The starting design is an antibody Fv modelled against a RICIN domain-containing protein from Streptomyces. No experimental measurements enter into this account: the structures and the effects on binding are all computational predictions.

Target: MESPNGAWKITTRSQSYPGRCLASWYADSNTGIGHVYVEPCDSPANWYQQWYENWKGDGMQLVNRQTGLCLDANKEGDVYTHVCNGGDNQIWK

Starting design: VH: QVQLVQSGAEVKKPGASVKVSCKASGYTLTGYSIHWVRQAPGQRLEWMGDIIISSSNTGYNQKFKGRVTITRDTSASTAYMELSSLRSEDTAVYYCARLELDDNDSWGQGTLVTVSS VL: DIVMTQSPLSLPVTPGEPASISCRSRQSLVISRGHVFLAWYLQKPGQSPQLLIYKLSTRFSGVPDRFSGSGSGTDFTLKISRVEAEDVGVYYCFQFSDIPATFGGGTKLEIK

Co-folded model of the target and the binder:
């Protein structure tokens, strides 16, 4: 999926439903944690469904276009967005 | 609660460049973008582009691509917009804004840039 | 670009009376979850724009409840149930669902 300003949609491939987009909406004001969803890809564009890829060596930081938060994970495998901190849990390979 | 304070008015000649600063205060814990919007006298507001402060990723209105550069200095909590090859029609008030479209929406006071010979 | 067209361009209103401002987009602004990322700004003379309504119908903090927003995919309305003197200024609709983000042409509200 292509974006005019270098941001990308991150899509799933599923036989039960065509292309869904990874999205993250506004963070909880108390925790700073943004929930991550897989939802239908919008037309026209939806900035919550667009991500910048910033390469950091052989991995990438994924920054949500709307929120400015980075895709993050914890040791339990939960995926969410959080303030970009450069940590290993925000670098995706 | 974020306050945005912009640099002062500028008078420029055609062909010059201008760099407007936007200093943010009143920290938040979440990431945010700083947007730049201009308004020529008697005209509508016009979105120019944005920068995500934490990552420096930028988006530009194609109308200005090639003439506008948006940057930031995280140590100074400041975003910058530089517009080059100025023309008389670039005379406008330039705003920086946090356009979160939520209760965090905030605008700078505006910076008048006058382009005249 | 998503062109945003406002009407009327000028709206003289008697204080205490209602006002209605229309905005139309060339494309649907509806996105996932039924959200519509349409906002209304008021710019008072000599001031920066201030947010009144976001996400179609949600009032910004501190905005009086006499302001309400509504609409459907391409047609949007800002209503002021009882216009007051401090409501004078130019009203802009604004879409933030596609690049570039775009503003309407403005509606100047004036007191008769």
């Amino acid at each position: 999926m292509e974006s005019p300003n270098g941001a990308w949609k991150i899509t799933t491939r599923s036989q039960s439903y065509p292309g869904r987009c990874l999205a993250s909406w506004y963070a909880d004001s108390n925790t700073g944690i943004g929930h991550v969803y897989v939802e239908p890809c919008d037309s026209p564009a939806n900035w919550y469904q667009q991500w910048y890829e910033n390469w950091k060596g052989d991995g990438m930081q994924l920054v949500n276009r709307q929120t400015g938060l980075c895709l993050d994970a914890n040791k339990e495998g939960d995926v969410y967005t959080h303030v970009c901190n450069g940590g290993d849990n925000q670098i995706w390979k | 609660q974020v306050q945005l304070v912009q640099s002062g008015a500028e008078v420029k000649k055609p062909g010059a460049s201008v760099k407007v600063s936007c200093k943010a205060s009143g920290y938040t814990l979440t990431g945010y973008s700083i947007h730049w919007v201009r308004q020529a006298p008697g005209q509508r507001l016009e979105w120019m582009g944005d920068i995500i402060i934490s990552s420096s990723n930028t988006g530009y209105n194609q109308k200005f691509k090639g003439r506008v550069t948006i940057t930031r200095d995280t140590s100074a909590s400041t975003a910058y917009m530089e517009l080059s090859s100025l023309r008389s029609e670039d005379t406008a008030v330039y705003y920086c804004a946090r356009l979160e479209l939520d209760d965090n929406d905030s605008w700078g006071q505006g910076t008048l840039v006058t382009v005249s010979s | 670009d998503i062109v945003m067209t406002q009407s009327p361009l000028s709206l003289p209103v008697t204080p205490g009376e209602p006002a209605s401002i229309s905005c139309r987009s060339r494309q649907s602004l509806v996105i996932s979850r039924g959200h519509v990322f349409l906002a209304w700004y008021l710019q008072k003379p000599g001031q920066s724009p201030q947010l009144l309504i976001y996400k179609l119908s949600t009032r910004f903090s501190g905005v009086p409840d006499r302001f309400s927003g509504s609409g459907s995919g391409t047609d949007f309305t800002l209503k002021i149930s009882r216009v007051e003197a401090e409501d004078v200024g130019v009203y802009y609709c604004f879409q933030f669902s596609d690049i570039p983000a775009t503003f309407g042409g403005g509606t100047k509200l004036e007191i008769k």

Numbering runs sequentially along each chain, without an antibody scheme. Binder residues are marked VH or VL, and the rest belong to the target.

The target's Trp47 projects from a loop and meets both chains, through VH His35, VH Trp47, VL Phe96 and VL Ile99. On one side, CDR-H2 lies over the strand residues Tyr52, Asn54 and Val63 and reaches the loop residue Arg65. On the other, CDR-L1 covers Trp25 and Tyr37, with VL Ser32 hydrogen-bonded to Asp42, Gln49 and the Pro40 backbone. Each mutant is built on and compared with the template, the best design so far.

## Mutant 1: VH Y32R and I52L

With VH Y32R and I52L, the predicted grip on the target is about as tight as before. VH Arg32 in CDR-H1 only grazes the target, as the tyrosine does. In CDR-H2, VH Leu52 keeps isoleucine's packing on Tyr52, Val63 and Gly68 but gives up Arg65, so a similarly sized hydrophobe seems acceptable. The salt bridge from VL Arg33 to Glu39 also disappears, with no net cost. The template stays.

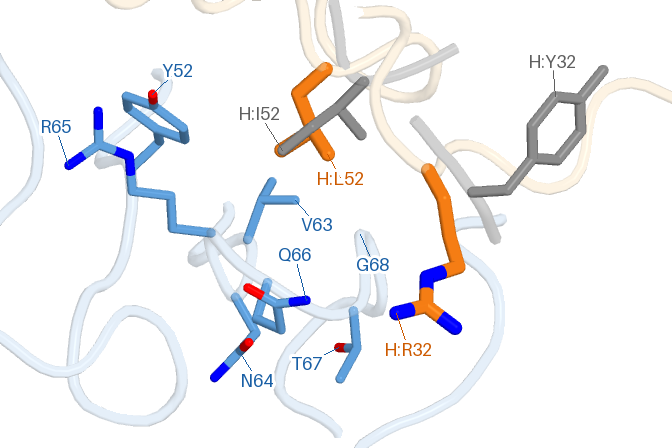
VH I52L and Y32R near Tyr52, Val63 and Arg65 to Gly68, with old side chains gray, new ones orange and target residues blue. Each close-up shows one of several predicted models, with close polar atoms joined by dashes; a bond that most other predictions lack is treated as absent in the text.

## Mutant 2: VH S55L and VL R33H

Upon VH S55L and VL R33H, the complex is predicted to form far less readily. In the template, VH Ser55 rests on Val63, while VL Arg33 lies across Trp25 and Tyr37 and pairs with Glu39. Histidine is shorter and mostly uncharged, and leucine may crowd the CDR-H2 turn, but the mutant has no reliable pose in which to check either idea. Both edits are dropped.

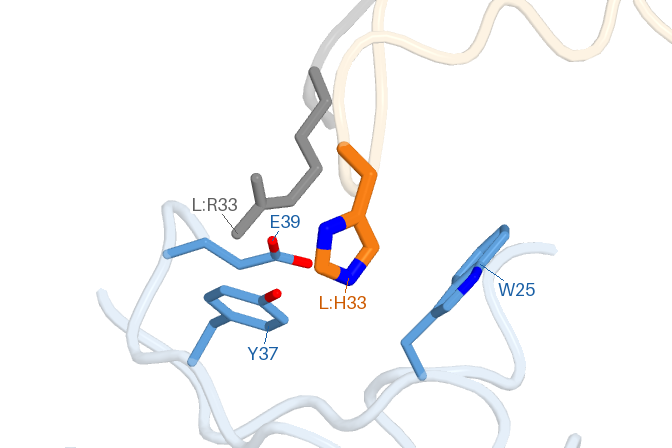
VL R33H beside the target's Trp25, Tyr37 and Glu39.

## Mutant 3: VL I99Y

In simulations, the VL I99Y mutant is predicted to bind about as favorably as the template. This CDR-L3 position packs on the target's Trp47 and Arg65 with either side chain, and tyrosine adds packing and a hydrogen bond to Asn5. There is evidently room for a ring, but the extra reach earns nothing, and isoleucine stays.

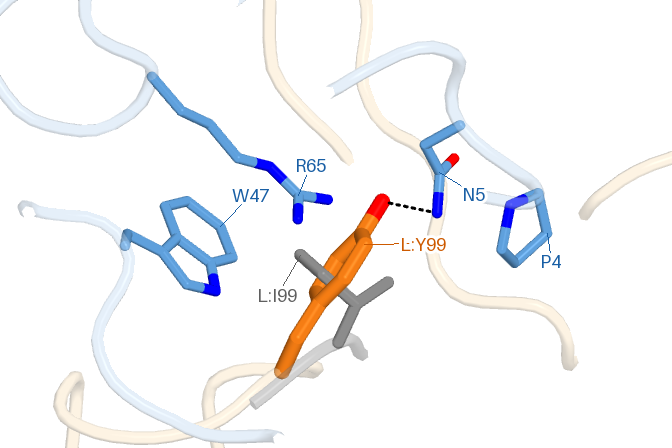
VL I99Y with the target's Asn5, Trp47 and Arg65.

## Mutant 4: VH I52V and G59V

Binding-wise, the VH I52V and G59V mutant is predicted to be impaired. Valine shortens the side chain at VH 52, which covers Tyr52, Val63, Arg65 and Gly68. It also adds a branch at VH 59, where glycine barely brushes Asn5, Tyr52 and Arg65. The pose is too uncertain to tell lost packing from crowding, and neither edit is kept.

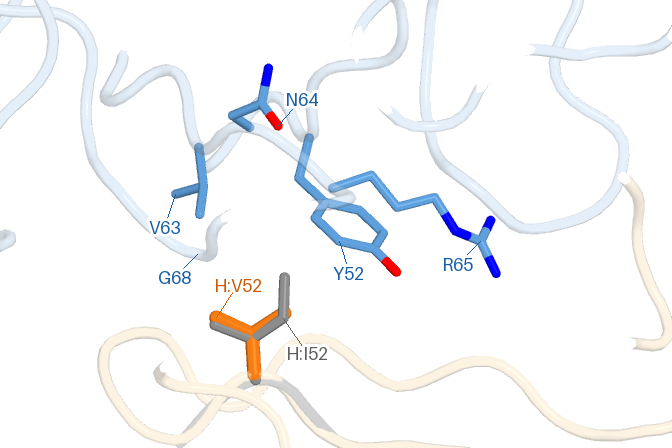
VH I52V with the target's Tyr52, Val63, Arg65 and Gly68.

## Mutant 5: VH G31S and G59I

For VH G31S and G59I, computed binding worsens. Both glycines sit at the fringe of contact, VH Gly31 by Thr67 to Leu69 and VH Gly59 by Tyr52. Again no dependable pose emerges. A branched residue at VH 59 is common to this mutant and the previous one, which makes it a suspect. The template is unchanged.

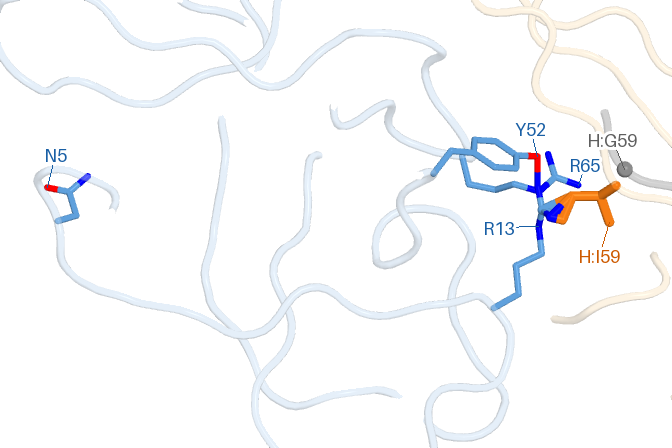
VH G59I near the target's Asn5, Tyr52 and Arg65.

## Mutant 6: VL S97V and D98N

The binder with VL S97V and D98N is expected to roughly match the template. These CDR-L3 positions go from skimming the Pro44 to Trp47 loop to hydrogen bonding with the target's Trp47 through their backbones. VH Asp50 gains a salt bridge to Arg65. Meanwhile, VL Ile31 shifts from Asp42 and Asn46 to Tyr48, and VL Ser32 loses its bond to Pro40. Gains and losses may cancel, and the edits are left behind.

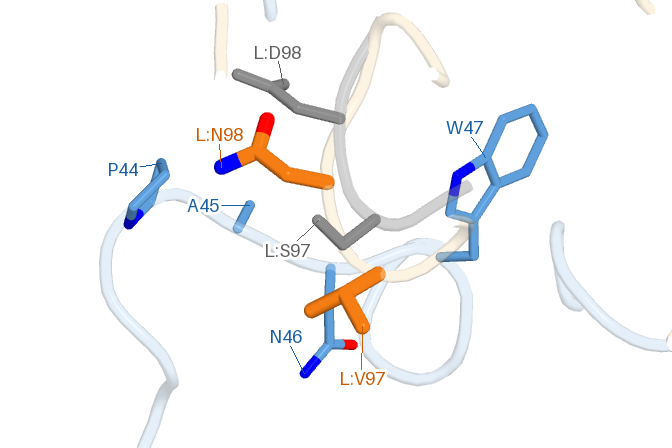
VL S97V and D98N along the target's Pro44 to Trp47.

## Mutant 7: VL I31A and I99E

With VL I31A and I99E, the modelled grip is tighter than before. VL Glu99 still packs on the target's Trp47, but now forms a salt bridge with Arg65 and a hydrogen bond to Asn5. Glutamate suits this spot, with a nonpolar stem for the ring and an acidic tip for the arginine.

VL Ala31 withdraws from Asp42 and Asn46, perhaps letting its neighbors settle: VL Phe37 reaches Asn46, and VL Asp98 reaches Pro44. A salt bridge from VH Asp50 to Arg65 also forms, as in mutant 6. The credit cannot be divided, and both edits enter the template.

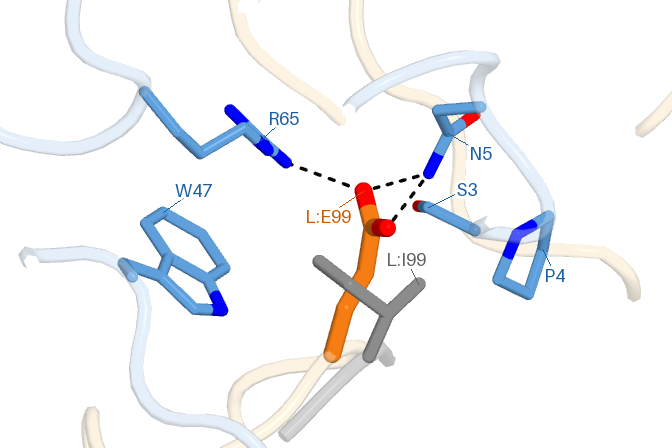
VL I99E with the target's Asn5, Trp47 and Arg65.

## Mutant 8: VL R33N and E99L

Upon VL R33N and E99L, the complex is expected to form less readily. VL Leu99 packs on Asn5, Trp47 and Arg65 but can make neither of glutamate's polar links. The short VL Asn33 hardly reaches Tyr37 and Glu39, on which arginine packs. Either loss could account for the result, and both edits are discarded.

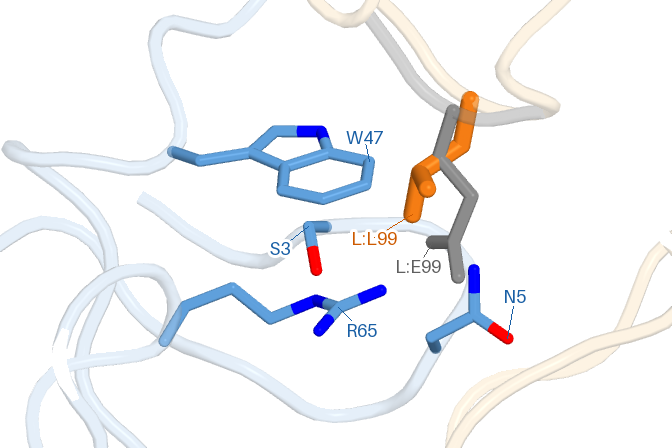
VL E99L among the target's Asn5, Trp47 and Arg65.

## Mutant 9: VL S97L and D98T

Simulations predict that the VL S97L and D98T mutant binds about as favorably as the template. VL Leu97 goes beyond serine's light touch, packing on Asn46 and making a backbone hydrogen bond with the target's Trp47. VL Thr98 trades Pro44 for Asn46, while VL Phe37 loses Asn46. Contacts seem merely redistributed, and the template stands.

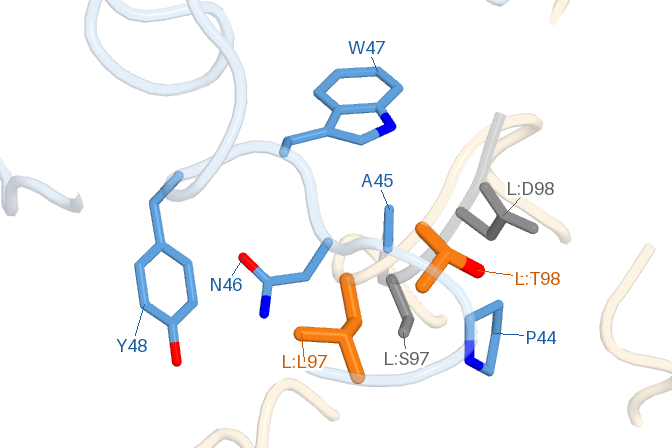
VL S97L and D98T beside the target's Pro44 to Tyr48.

## Mutant 10: VH N57M and VL E99Q

The VH N57M and VL E99Q mutant is impaired in predicted binding. VH Met57 keeps the packing on Tyr52 but replaces asparagine's hydrogen bond to Asn54 with simple contact. VL Gln99 has glutamate's shape without its charge, so the Arg65 salt bridge becomes a hydrogen bond and the bond to Asn5 goes. Packing on Val63, Glu39 and Asn46 also thins. Weaker polar pairing at either site is a plausible cause, and neither edit is retained.

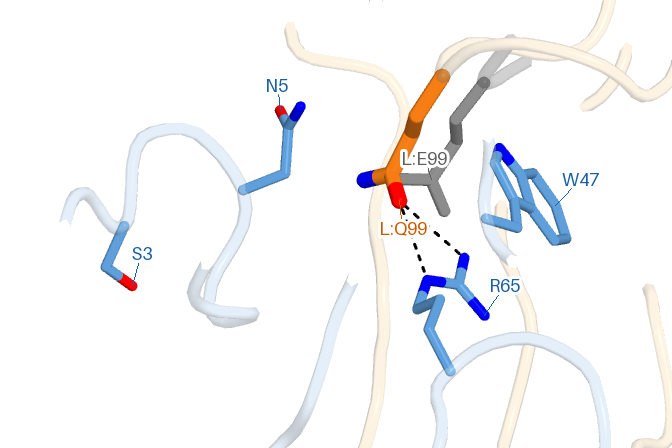
VL E99Q with the target's Asn5, Trp47 and Arg65.

## Mutant 11: VH L101Y

With VH L101Y, computed binding holds about level. Neither leucine nor tyrosine at this CDR-H3 position makes lasting contact with the target, which probably explains the indifference. The template keeps leucine.

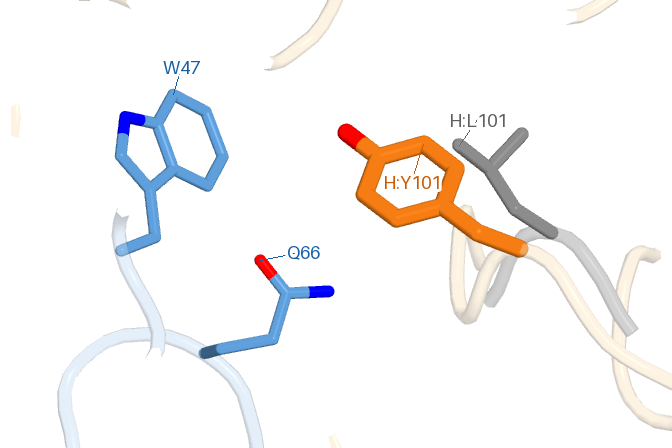
VH L101Y shown with the target's Trp47 and Gln66.

## Mutant 12: VH S55G and VL F37V

The binder with VH S55G and VL F37V is predicted to underperform the template by a wide margin. Glycine removes the side chain that meets Val63, and valine is probably too short to replace a CDR-L1 ring spanning Trp25, Asn46 and Tyr48. With no trustworthy pose, the cause stays open, although mutant 2 also alters VH Ser55 and falls steeply. Both edits are dropped.

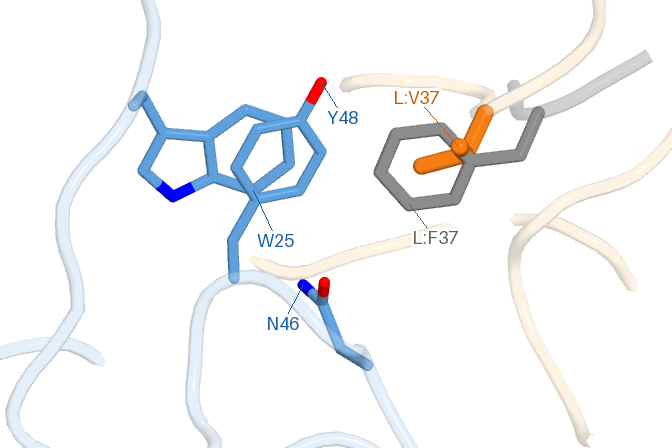
VL F37V near the target's Trp25, Asn46 and Tyr48.

## Mutant 13: VH Y32N and G59I

With VH Y32N and G59I, the predicted grip is looser than before. VH Asn32 remains peripheral, like the tyrosine. VH Ile59 packs on Tyr52 and Arg65 where glycine scarcely touches, but its neighbors lose their backbone hydrogen bonds, VH Thr58 to Tyr52 and VH Tyr60 to Asn5. Bulk here may wedge the backbone away from the target, which would also fit mutants 4 and 5. The template is unchanged.

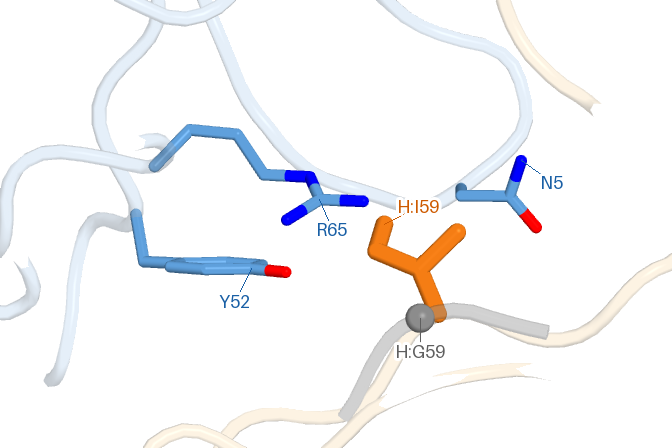
VH G59I with the target's Asn5, Tyr52 and Arg65.

## Mutant 14: VL F37L and S97R

Upon VL F37L and S97R, the modelled complex forms more readily. VL Arg97 reaches much farther than serine and hydrogen bonds to the backbone of Pro44, in a loop where the acidic Asp42 should welcome a positive charge. VL Leu37 keeps Trp25 but releases Asn46 and Tyr48. CDR-L1 appears to reseat, with VL Ala31 packing on Trp25 and Asn46 and VL Ser32 bonding to Gln49. The two edits join the template together.

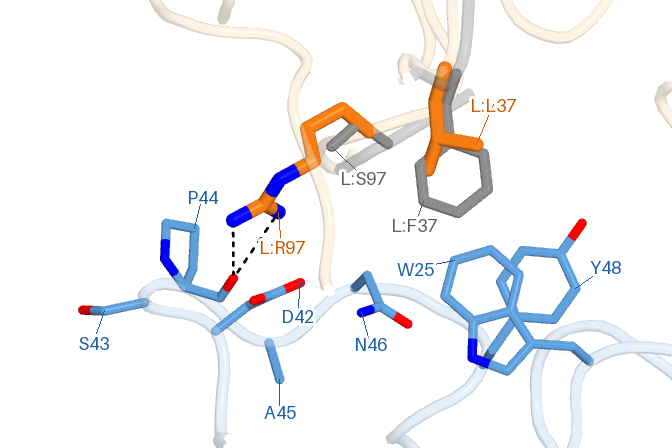
VL S97R and F37L with the target's Trp25, Asp42, Pro44, Asn46 and Tyr48.

## Mutant 15: VH N57F and VL A31L

In simulations, the VH N57F and VL A31L mutant is predicted to bind less favorably than the template. VH Phe57 spreads over Tyr52, Glu53 and Asn54 but cannot hydrogen bond to Asn54. VL Leu31 adds Asp42 to alanine's contacts, while VL Ser32 loses its bond to Gln49. The added packing seems a poor exchange for the polar links, and neither edit is kept.

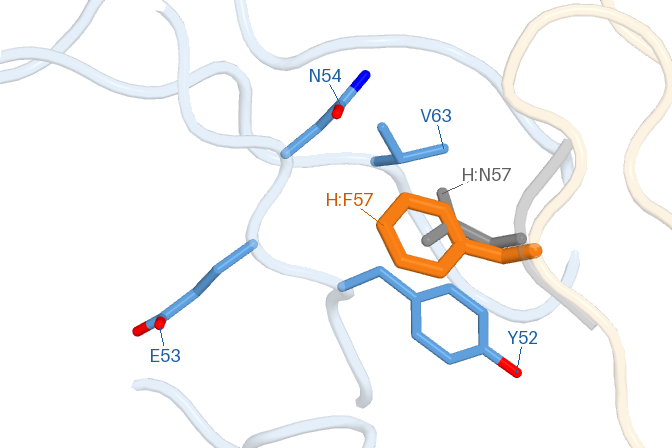
VH N57F over the target's Tyr52, Glu53 and Asn54.

## Mutant 16: VH S33P

For the VH S33P mutant, predicted binding is improved. Serine at this CDR-H1 position only skims Arg65 and Gln66, whereas proline packs on Gln66 and Thr67. Its compact ring probably fits against this loop, and it may also stiffen CDR-H1. The gain comes despite VH Ile52 leaving Arg65 and VH Ser55 leaving Val63, so neither contact looks essential. The edit enters the template.

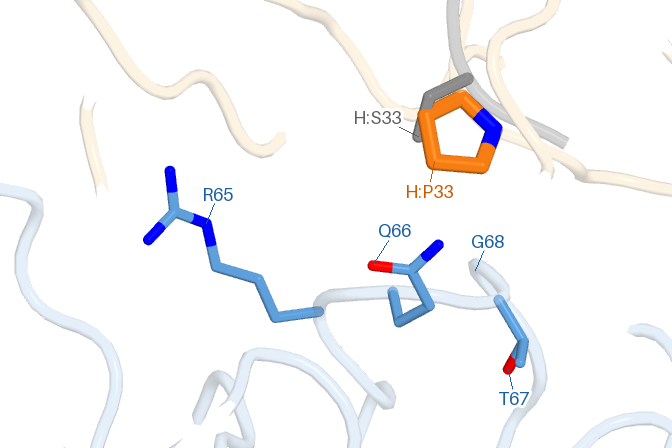
VH S33P against the target's Arg65 to Gly68.

## Mutant 17: VL A31D

With VL A31D, computed binding worsens. Aspartate leaves alanine's contact with Asn46 to pack on and hydrogen bond with Tyr48. VL Ser32 gains packing on Pro40, and VL Arg33 regains its salt bridge to Glu39, so the contacts alone do not explain the decline. Repulsion from Asp42, or the cost of partly burying a charge, may be responsible. Alanine stays.

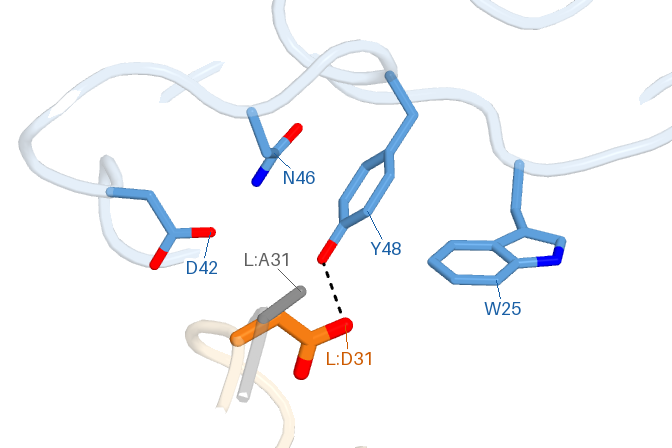
VL A31D among the target's Trp25, Asp42, Asn46 and Tyr48.

## Mutant 18: VL R97V

The binder with VL R97V is expected to underperform the template. Arginine packs on Asp42 and bonds to the Pro44 backbone, while valine only brushes Ala45 to Trp47. VL Ala31 also loses Asn46, and new packing of VH Glu100 on Tyr26 does not compensate. This single edit suggests that arginine's reach and polar tip matter, consistent with valine and leucine bringing no gain in mutants 6 and 9. Arginine stays.

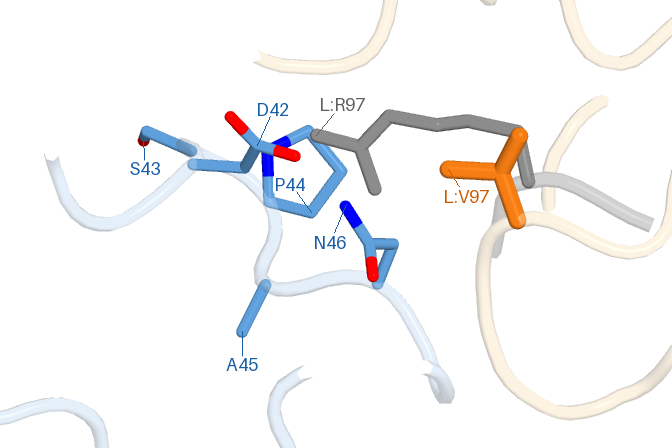
VL R97V beside the target's Asp42 to Asn46.

## The resulting design

The best design is mutant 16, which carries VH S33P and VL I31A, F37L, S97R and I99E. It is predicted to bind far better than the starting design, with moderate confidence in the modelled interface.

Final design: VH: QVQLVQSGAEVKKPGASVKVSCKASGYTLTGYPIHWVRQAPGQRLEWMGDIIISSSNTGYNQKFKGRVTITRDTSASTAYMELSSLRSEDTAVYYCARLELDDNDSWGQGTLVTVSS VL: DIVMTQSPLSLPVTPGEPASISCRSRQSLVASRGHVLLAWYLQKPGQSPQLLIYKLSTRFSGVPDRFSGSGSGTDFTLKISRVEAEDVGVYYCFQFRDEPATFGGGTKLEIK

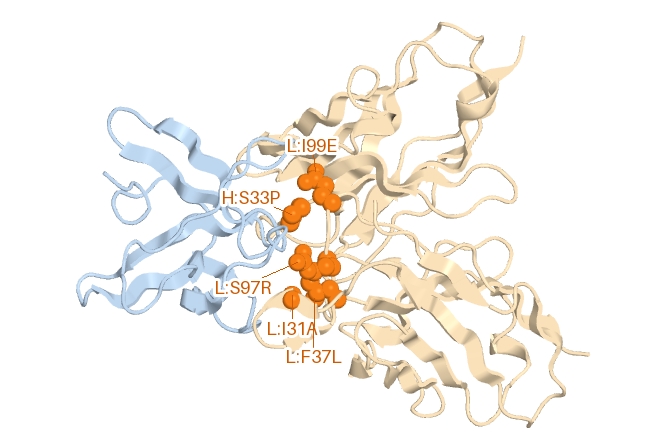
The whole final complex, with the target pale blue, the binder pale orange and the side chains that differ from the start as orange spheres.

## What the target wants

The predictions favor an aromatic seat for the target's Trp47, supplied by VH Trp47 and VL Phe96, and acidic partners for Arg65, supplied by VH Asp50 and VL Glu99. They favor a long, basic side chain at VL 97 to reach Asp42 and Pro44, and proline at VH 33 against Gln66 and Thr67. These last two preferences rest on single edits, while the others are inferred from paired edits or persistent contacts.

On the VH side, the models favor isoleucine or leucine at 52 over Tyr52 and Val63, asparagine at 57 to bond with Asn54, and glycine at 59, apparently so that the flanking backbone can reach Tyr52 and Asn5. On the VL side, they favor alanine at 31, the hydrogen-bonding serine at 32, arginine at 33 across Trp25 and Tyr37, and leucine at 37.

The predictions argue against aspartate at VL 31 and valine in place of VL Arg97. Less directly, they discourage branched residues at VH 59, hydrophobes at VH 57, removing the charge from VL Glu99, shortening VL Arg33, valine at VL 37 and replacing VH Ser55. On this surface, added packing is seldom predicted to repay the loss of a well-placed polar contact.